# Shaping a minibinder against human S100-A7

The target is human protein S100-A7: SNTQAERSIIGMIDMFHKYTRRDDKIEKPSLLTMMKENFPNFLSACDKKGTNYLADVFEKKDKNEDKKIDFSEFLSLLGDIATDYHKQSHGAAPCSGGSQ

The starting binder is: SNPFVVVIIFILIQLELEDFENGLSEKEVIKYFRKSVKILMKGTGVSDEELLEEAISDLKDLIEERKQ

Predicted complex (target, then binder):
Amino acid sequence: SNTQAERSIIGMIDMFHKYTRRDDKIEKPSLLTMMKENFPNFLSACDKKGTNYLADVFEKKDKNEDKKIDFSEFLSLLGDIATDYHKQSHGAAPCSGGSQ
Amino acid sequence: SNPFVVVIIFILIQLELEDFENGLSEKEVIKYFRKSVKILMKGTGVSDEELLEEAISDLKDLIEERKQ
Repeated sequence: SNTQAERSIIGMIDMFHKYTRRDDKIEKPSLLTMMKENFPNFLSACDKKGTNYLADVFEKKDKNEDKKIDFSEFLSLLGDIATDYHKQSHGAAPCSGGSQ
Repeated sequence: SNPFVVVIIFILIQLELEDFENGLSEKEVIKYFRKSVKILMKGTGVSDEELLEEAISDLKDLIEERKQ
């Protein structure tokens, strides 16, 4: 049976591919859909603090500016979300930890 | 359950191990970890107390390894 770490990696890959097109990358509408489907309460908490997280998340993660998100950029987004939760546990306001 | 929850818990464990290496006590690290996982579960709309307690046990095991 799989370890917790192995299940986590498989889950990352599965969720990424749920939102990719044929070229194995995520387009902007699919990324926004992914966020709304899986992190609705995170987005709501950001909104209550005056932050529209979705407004520029795609452009911030599309580092190579090809208008698509590859797997490494997707993982970076998950890391940003986890980091925000970690900062909140230490007293930070929601949506305080994103990169510029 | 939701695979994003499991994935982000894994990342949160690594962040709390960093807190431990930076000098926080095990008690403090577990307190902050529990809080961060509850925030995650609220953020995703998932409620799974068994997963939370399993994750805490995993973190405790990893902290114990770091003491050796």

All structures and binding effects described here are computed predictions, not laboratory measurements.

## The helical face and its flanking loops

Round 1. Is binding to S100-A7 preserved when the binder carries Ile8Tyr, Tyr32Ser and Gly45Gln?

Prediction: No, it is greatly reduced. Originally, binder Ile8 sits against target Phe39, Ala82 and Tyr85, binder Tyr32 rests on target Ser89 and His90, and loop residue Gly45 grazes target Asn41. The variant has no reliable bound structure. Crowding at position 8 or lost packing at 32 could be responsible, but the substitutions cannot be separated. The starting sequence remains the working design.

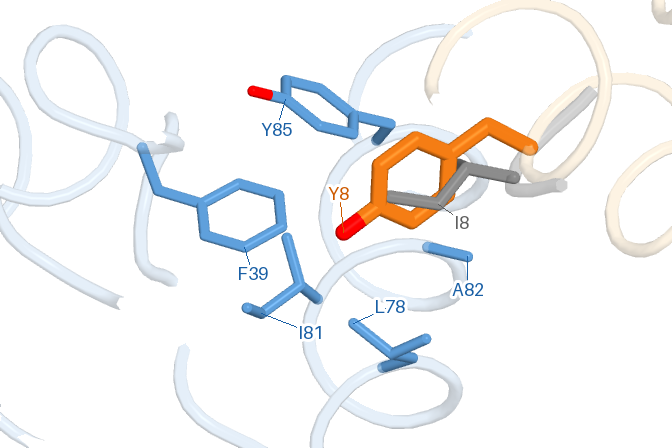
Ile8Tyr, with the old side chain in gray, the new one in orange, and target Phe39, Leu78, Ile81, Ala82 and Tyr85 in blue. Only one of the repeated predictions is pictured each time, with dashes for its possible hydrogen bonds; the text counts only contacts that most of the models share.

Round 2. Would Phe4Thr hurt how this binder sticks to the target?

Prediction: Yes, it is expected to hurt. Phe4, in the binder's first helix, fills a largely hydrophobic pocket formed by target Met15, Met34, Asn38, Phe39, Phe74 and Leu78. Threonine hydrogen-bonds to target Asn38 and still touches Phe39, but misses the rest. The polar contact probably cannot repay so much lost packing, and Phe4 stays.

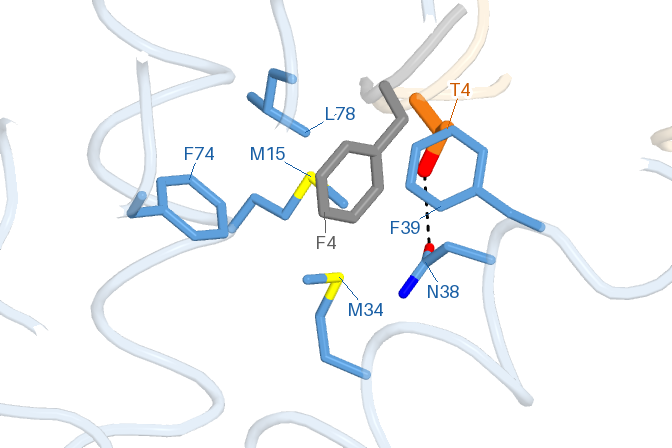
Phe4Thr among target Met15, Met34, Asn38, Phe39, Phe74 and Leu78.

Round 3. True or false: Leu24Lys makes this a weaker binder of S100-A7.

Prediction: True, it becomes weaker. Both side chains only brush target His90 from a binder loop, so local contacts do not explain the result. Among several shifts elsewhere, binder Asp19 loses its hydrogen bond to target His90, which may contribute. Leu24 is retained.

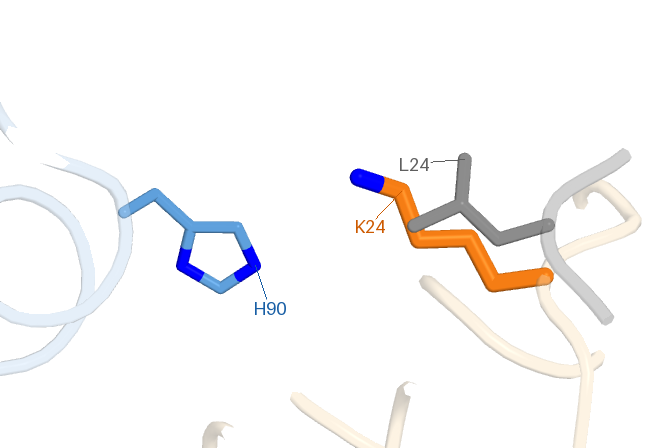
Leu24Lys near target His90.

Round 4. Is binding preserved in the Thr44Ile variant?

Prediction: Yes, essentially preserved. At this position in the binder's second helix, either residue leans on target Phe39. Both branch close to the backbone, and the extra hydrophobic surface apparently adds little. The working design keeps Thr44.

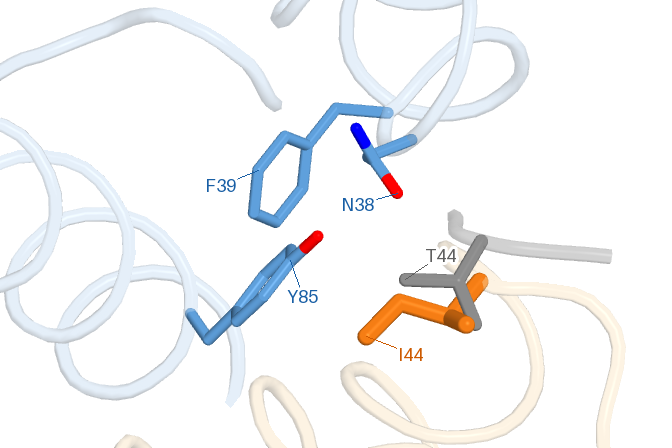
Thr44Ile beside target Asn38, Phe39 and Tyr85.

## The middle of the binder's first helix

Round 5. Would Phe10Gly hurt the binder's hold on the target?

Prediction: No, likely no real effect. Binder Phe10 lies against target Ala5 and Ser8, while glycine only skims Gln4 and Ser8. Binder Val6, however, gains backbone hydrogen bonds with target Gln4 and Ser8 and packing with Arg7, which may compensate for the missing ring. With no clear gain, Phe10 stays.

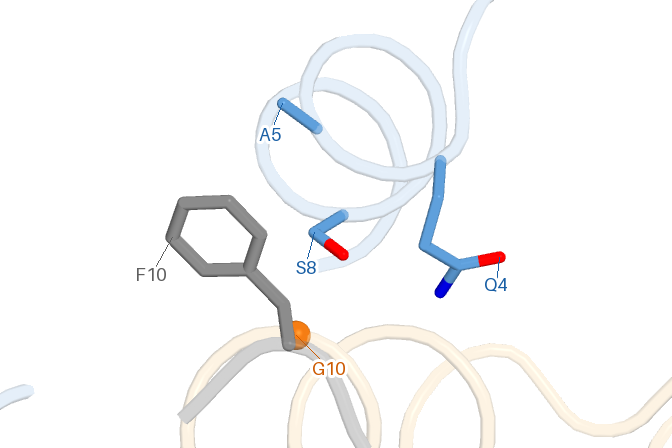
Phe10Gly near target Gln4, Ala5 and Ser8.

Round 6. True or false: Ile11Met weakens binding to the target.

Prediction: False, binding becomes slightly stronger. Methionine keeps isoleucine's contacts with target Leu78 and Ala82 and also reaches Gly79. Glycine leaves room on a helix surface, and a longer, flexible side chain plausibly fills it better. Binder Tyr32 also gains a backbone hydrogen bond with target Ser89. Met11 enters the working design.

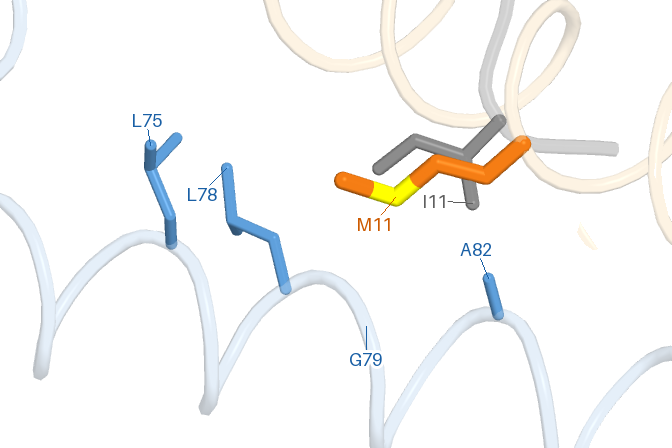
Ile11Met facing target Leu75, Leu78, Gly79 and Ala82.

## The binder's second helix near target Asn41 and Tyr85

Round 7. Is binding preserved with Lys42Ser?

Prediction: Yes, it is about the same. Either residue makes a backbone hydrogen bond with target Asn41, suggesting that lysine's length and charge matter little here. Binder Glu16 and Tyr32 lose their hydrogen bonds with target His86 and Ser89, respectively, without an evident penalty. The substitution is not carried forward.

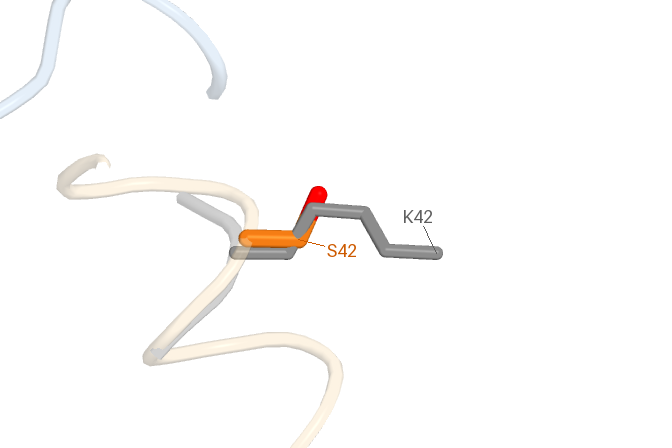
Lys42Ser on the binder, with no target residue close enough to be drawn.

Round 8. Would Ile39Tyr hurt how the binder sticks?

Prediction: No, it should make little difference. Tyrosine covers the same target residues as isoleucine: Tyr85, Gln88 and Ser89. This site seems to have room for a ring without rewarding it, despite some added packing along the binder's first helix. Ile39 remains.

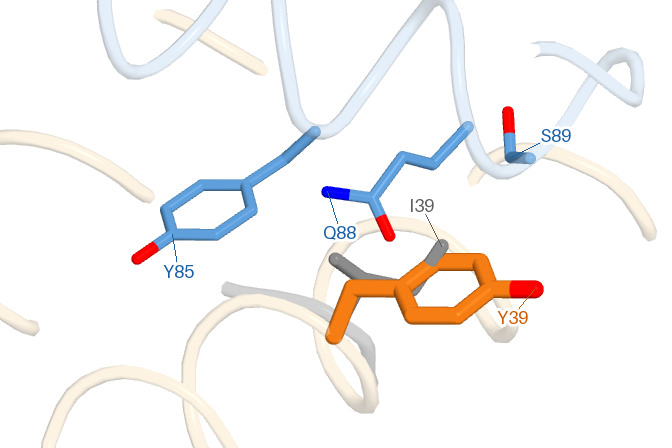
Ile39Tyr against target Tyr85, Gln88 and Ser89.

Round 9. True or false: Gly43Asp makes the design a weaker binder.

Prediction: False, it becomes a stronger one. Binder Gly43 offers only a backbone-to-backbone hydrogen bond with target Asn41. Aspartate hydrogen-bonds to the backbone of target Asn41 and Phe42 and to Tyr85, while nestling against those residues and Phe39. A short side chain ending in a carboxylate suits backbone NH groups and a tyrosine hydroxyl, which likely explains the gain. Asp43 joins Met11 in the working design.

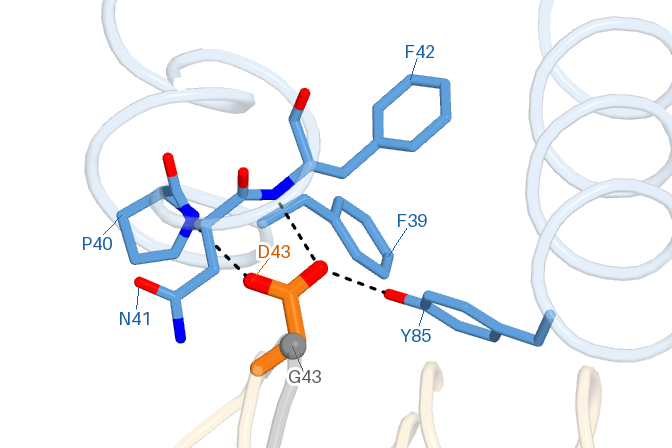
Gly43Asp with target Phe39, Pro40, Asn41, Phe42 and Tyr85.

## The hydrophobic pocket and the interface rim

Round 10. Is binding preserved when Phe4Leu, Lys42Gln and Asp58Thr come together?

Prediction: Preserved and slightly improved. Binder Leu4 gives up phenylalanine's contacts with target Met12 and Met34 but keeps Met15, Asn38, Phe39, Phe74 and Leu78, much more of the pocket than threonine reaches. Binder position 42 now only grazes target Asn41, as lysine or glutamine. In the third helix, binder Asp58 brushes target Gln4, whereas Thr58 has no lasting contact. No single substitution can take the credit, and all three are carried forward.

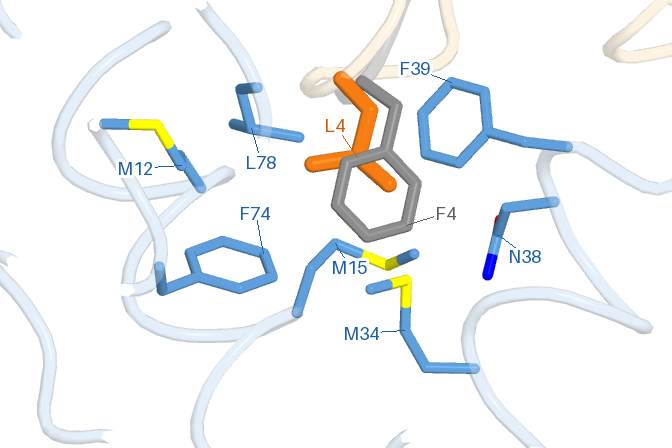
Phe4Leu among target Met12, Met15, Met34, Asn38, Phe39, Phe74 and Leu78.

Round 11. Would Val6Asn hurt the binder's grip on S100-A7?

Prediction: Yes, it is likely to hurt. Either residue makes only glancing contact with target Ser8, and the contacts do not account for the decline. Asparagine may be less comfortable in the binder's hydrophobic first helix, though that is conjecture. Val6 stays.

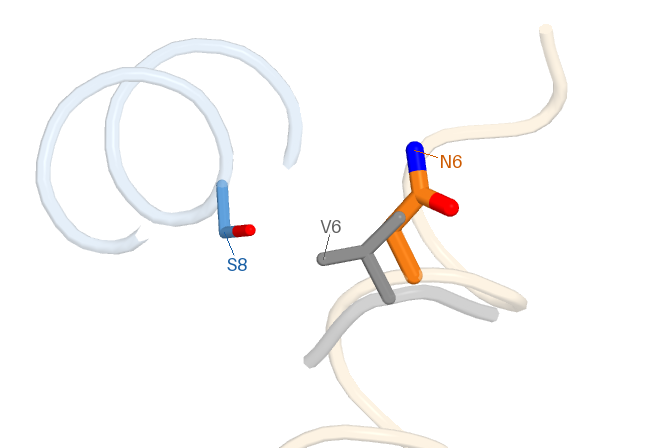
Val6Asn near target Ser8.

## Both sides of target Phe39

Round 12. True or false: combining Met11Val, Lys35Gln and Asp43Glu weakens binding.

Prediction: True, it becomes much weaker. Binder Val11 keeps target Gly79 and Ala82 but loses Leu78, while binder Gln35 touches target Ser89 just as lysine does. Binder Glu43 still bonds to the backbone of target Asn41 and Phe42 and adds a bond to Asn41, but loses the Tyr85 hydrogen bond and Phe39 packing. Valine may be too short and glutamate too long, though neither is tested alone. The working design is unchanged.

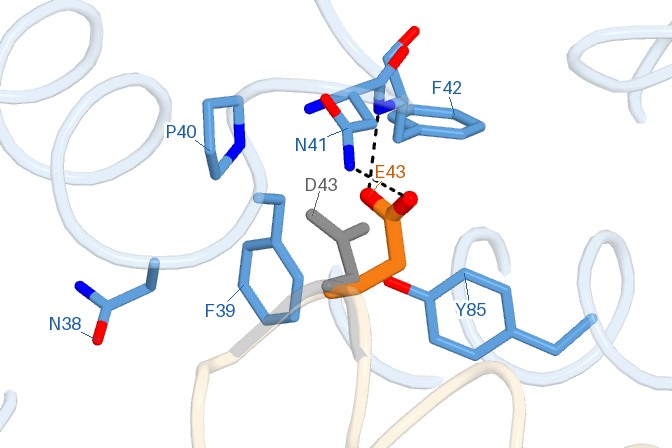
Asp43Glu with target Asn38, Phe39, Pro40, Asn41, Phe42 and Tyr85.

Round 13. Is binding preserved with Leu4Tyr, Met11Ser and Ser36His?

Prediction: No, it is sharply reduced. In the working design, Leu4 occupies the pocket, Met11 covers target Leu78, Gly79 and Ala82, and binder Ser36 touches target Tyr85. The variant cannot be placed on the target with confidence, so its contacts are unknown. A buried hydroxyl at binder position 4, lost packing at 11 or crowding at 36 could each contribute. None is adopted.

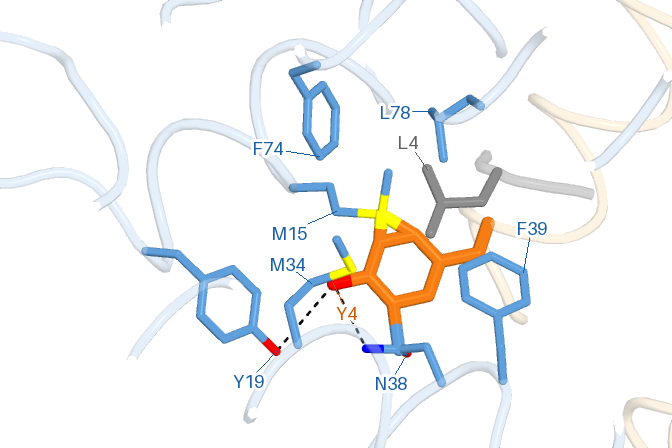
Leu4Tyr among target Met15, Tyr19, Met34, Asn38, Phe39, Phe74 and Leu78.

Round 14. Would Asp43Val hurt how this binder sticks to the target?

Prediction: Yes, it should hurt badly. Valine's side chain cannot replace aspartate's hydrogen bonds to target Asn41, Phe42 and Tyr85, and no dependable complex emerges. Yet glycine also lacks a polar side chain and still docks. Valine may therefore do additional harm, with its branched shape crowding the target loop or straining the end of the binder's helix. Asp43 stays.

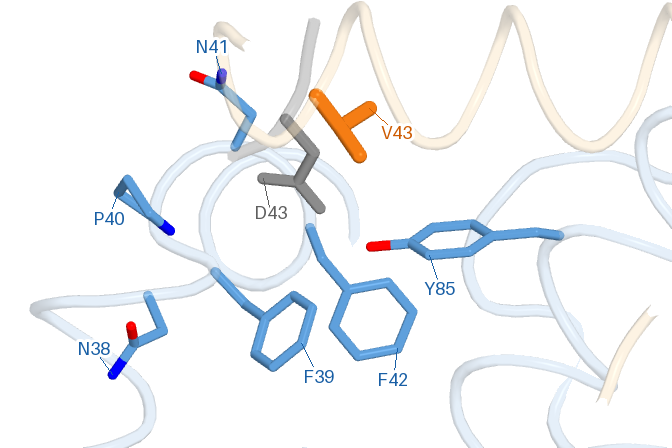
Asp43Val with target Asn38, Phe39, Pro40, Asn41, Phe42 and Tyr85.

## The whole interface

The best design carries Phe4Leu, Ile11Met, Lys42Gln, Gly43Asp and Asp58Thr. Its interface is confidently modelled, and it is predicted to bind far better than the starting design.

Its sequence is: SNPLVVVIIFMLIQLELEDFENGLSEKEVIKYFRKSVKILMQDTGVSDEELLEEAISTLKDLIEERKQ

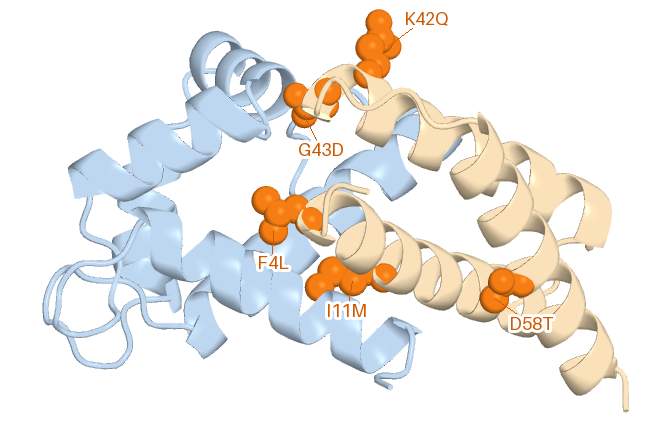
The final complex, with the target in pale blue, the binder in pale orange, and side chains that differ from the start as orange spheres.

What does S100-A7 want from a binder? The predictions favor a hydrophobic first helix, with leucine or phenylalanine at position 4 filling the pocket around target Met15, Phe39, Phe74 and Leu78. They slightly prefer methionine to isoleucine at binder position 11, over target Leu78, Gly79 and Ala82. The clearest single gain comes from aspartate at binder position 43, bridging target Tyr85 and the backbone of Asn41 and Phe42. Binder Ile8, Leu12 and Tyr32 supply further packing, while Glu16 and Asp19 hydrogen-bond to target His86, although none of these is tested alone.

The substitutions tried singly at binder positions 10, 39, 42 and 44 barely move predicted binding. The predictions disfavor valine at 43, threonine at 4 and, less certainly, the changes seen only in combination that shrink position 11, enlarge 8 or lengthen 43. They also disfavor asparagine at 6 and lysine at 24, so even a residue that hardly meets the target is not necessarily free to change.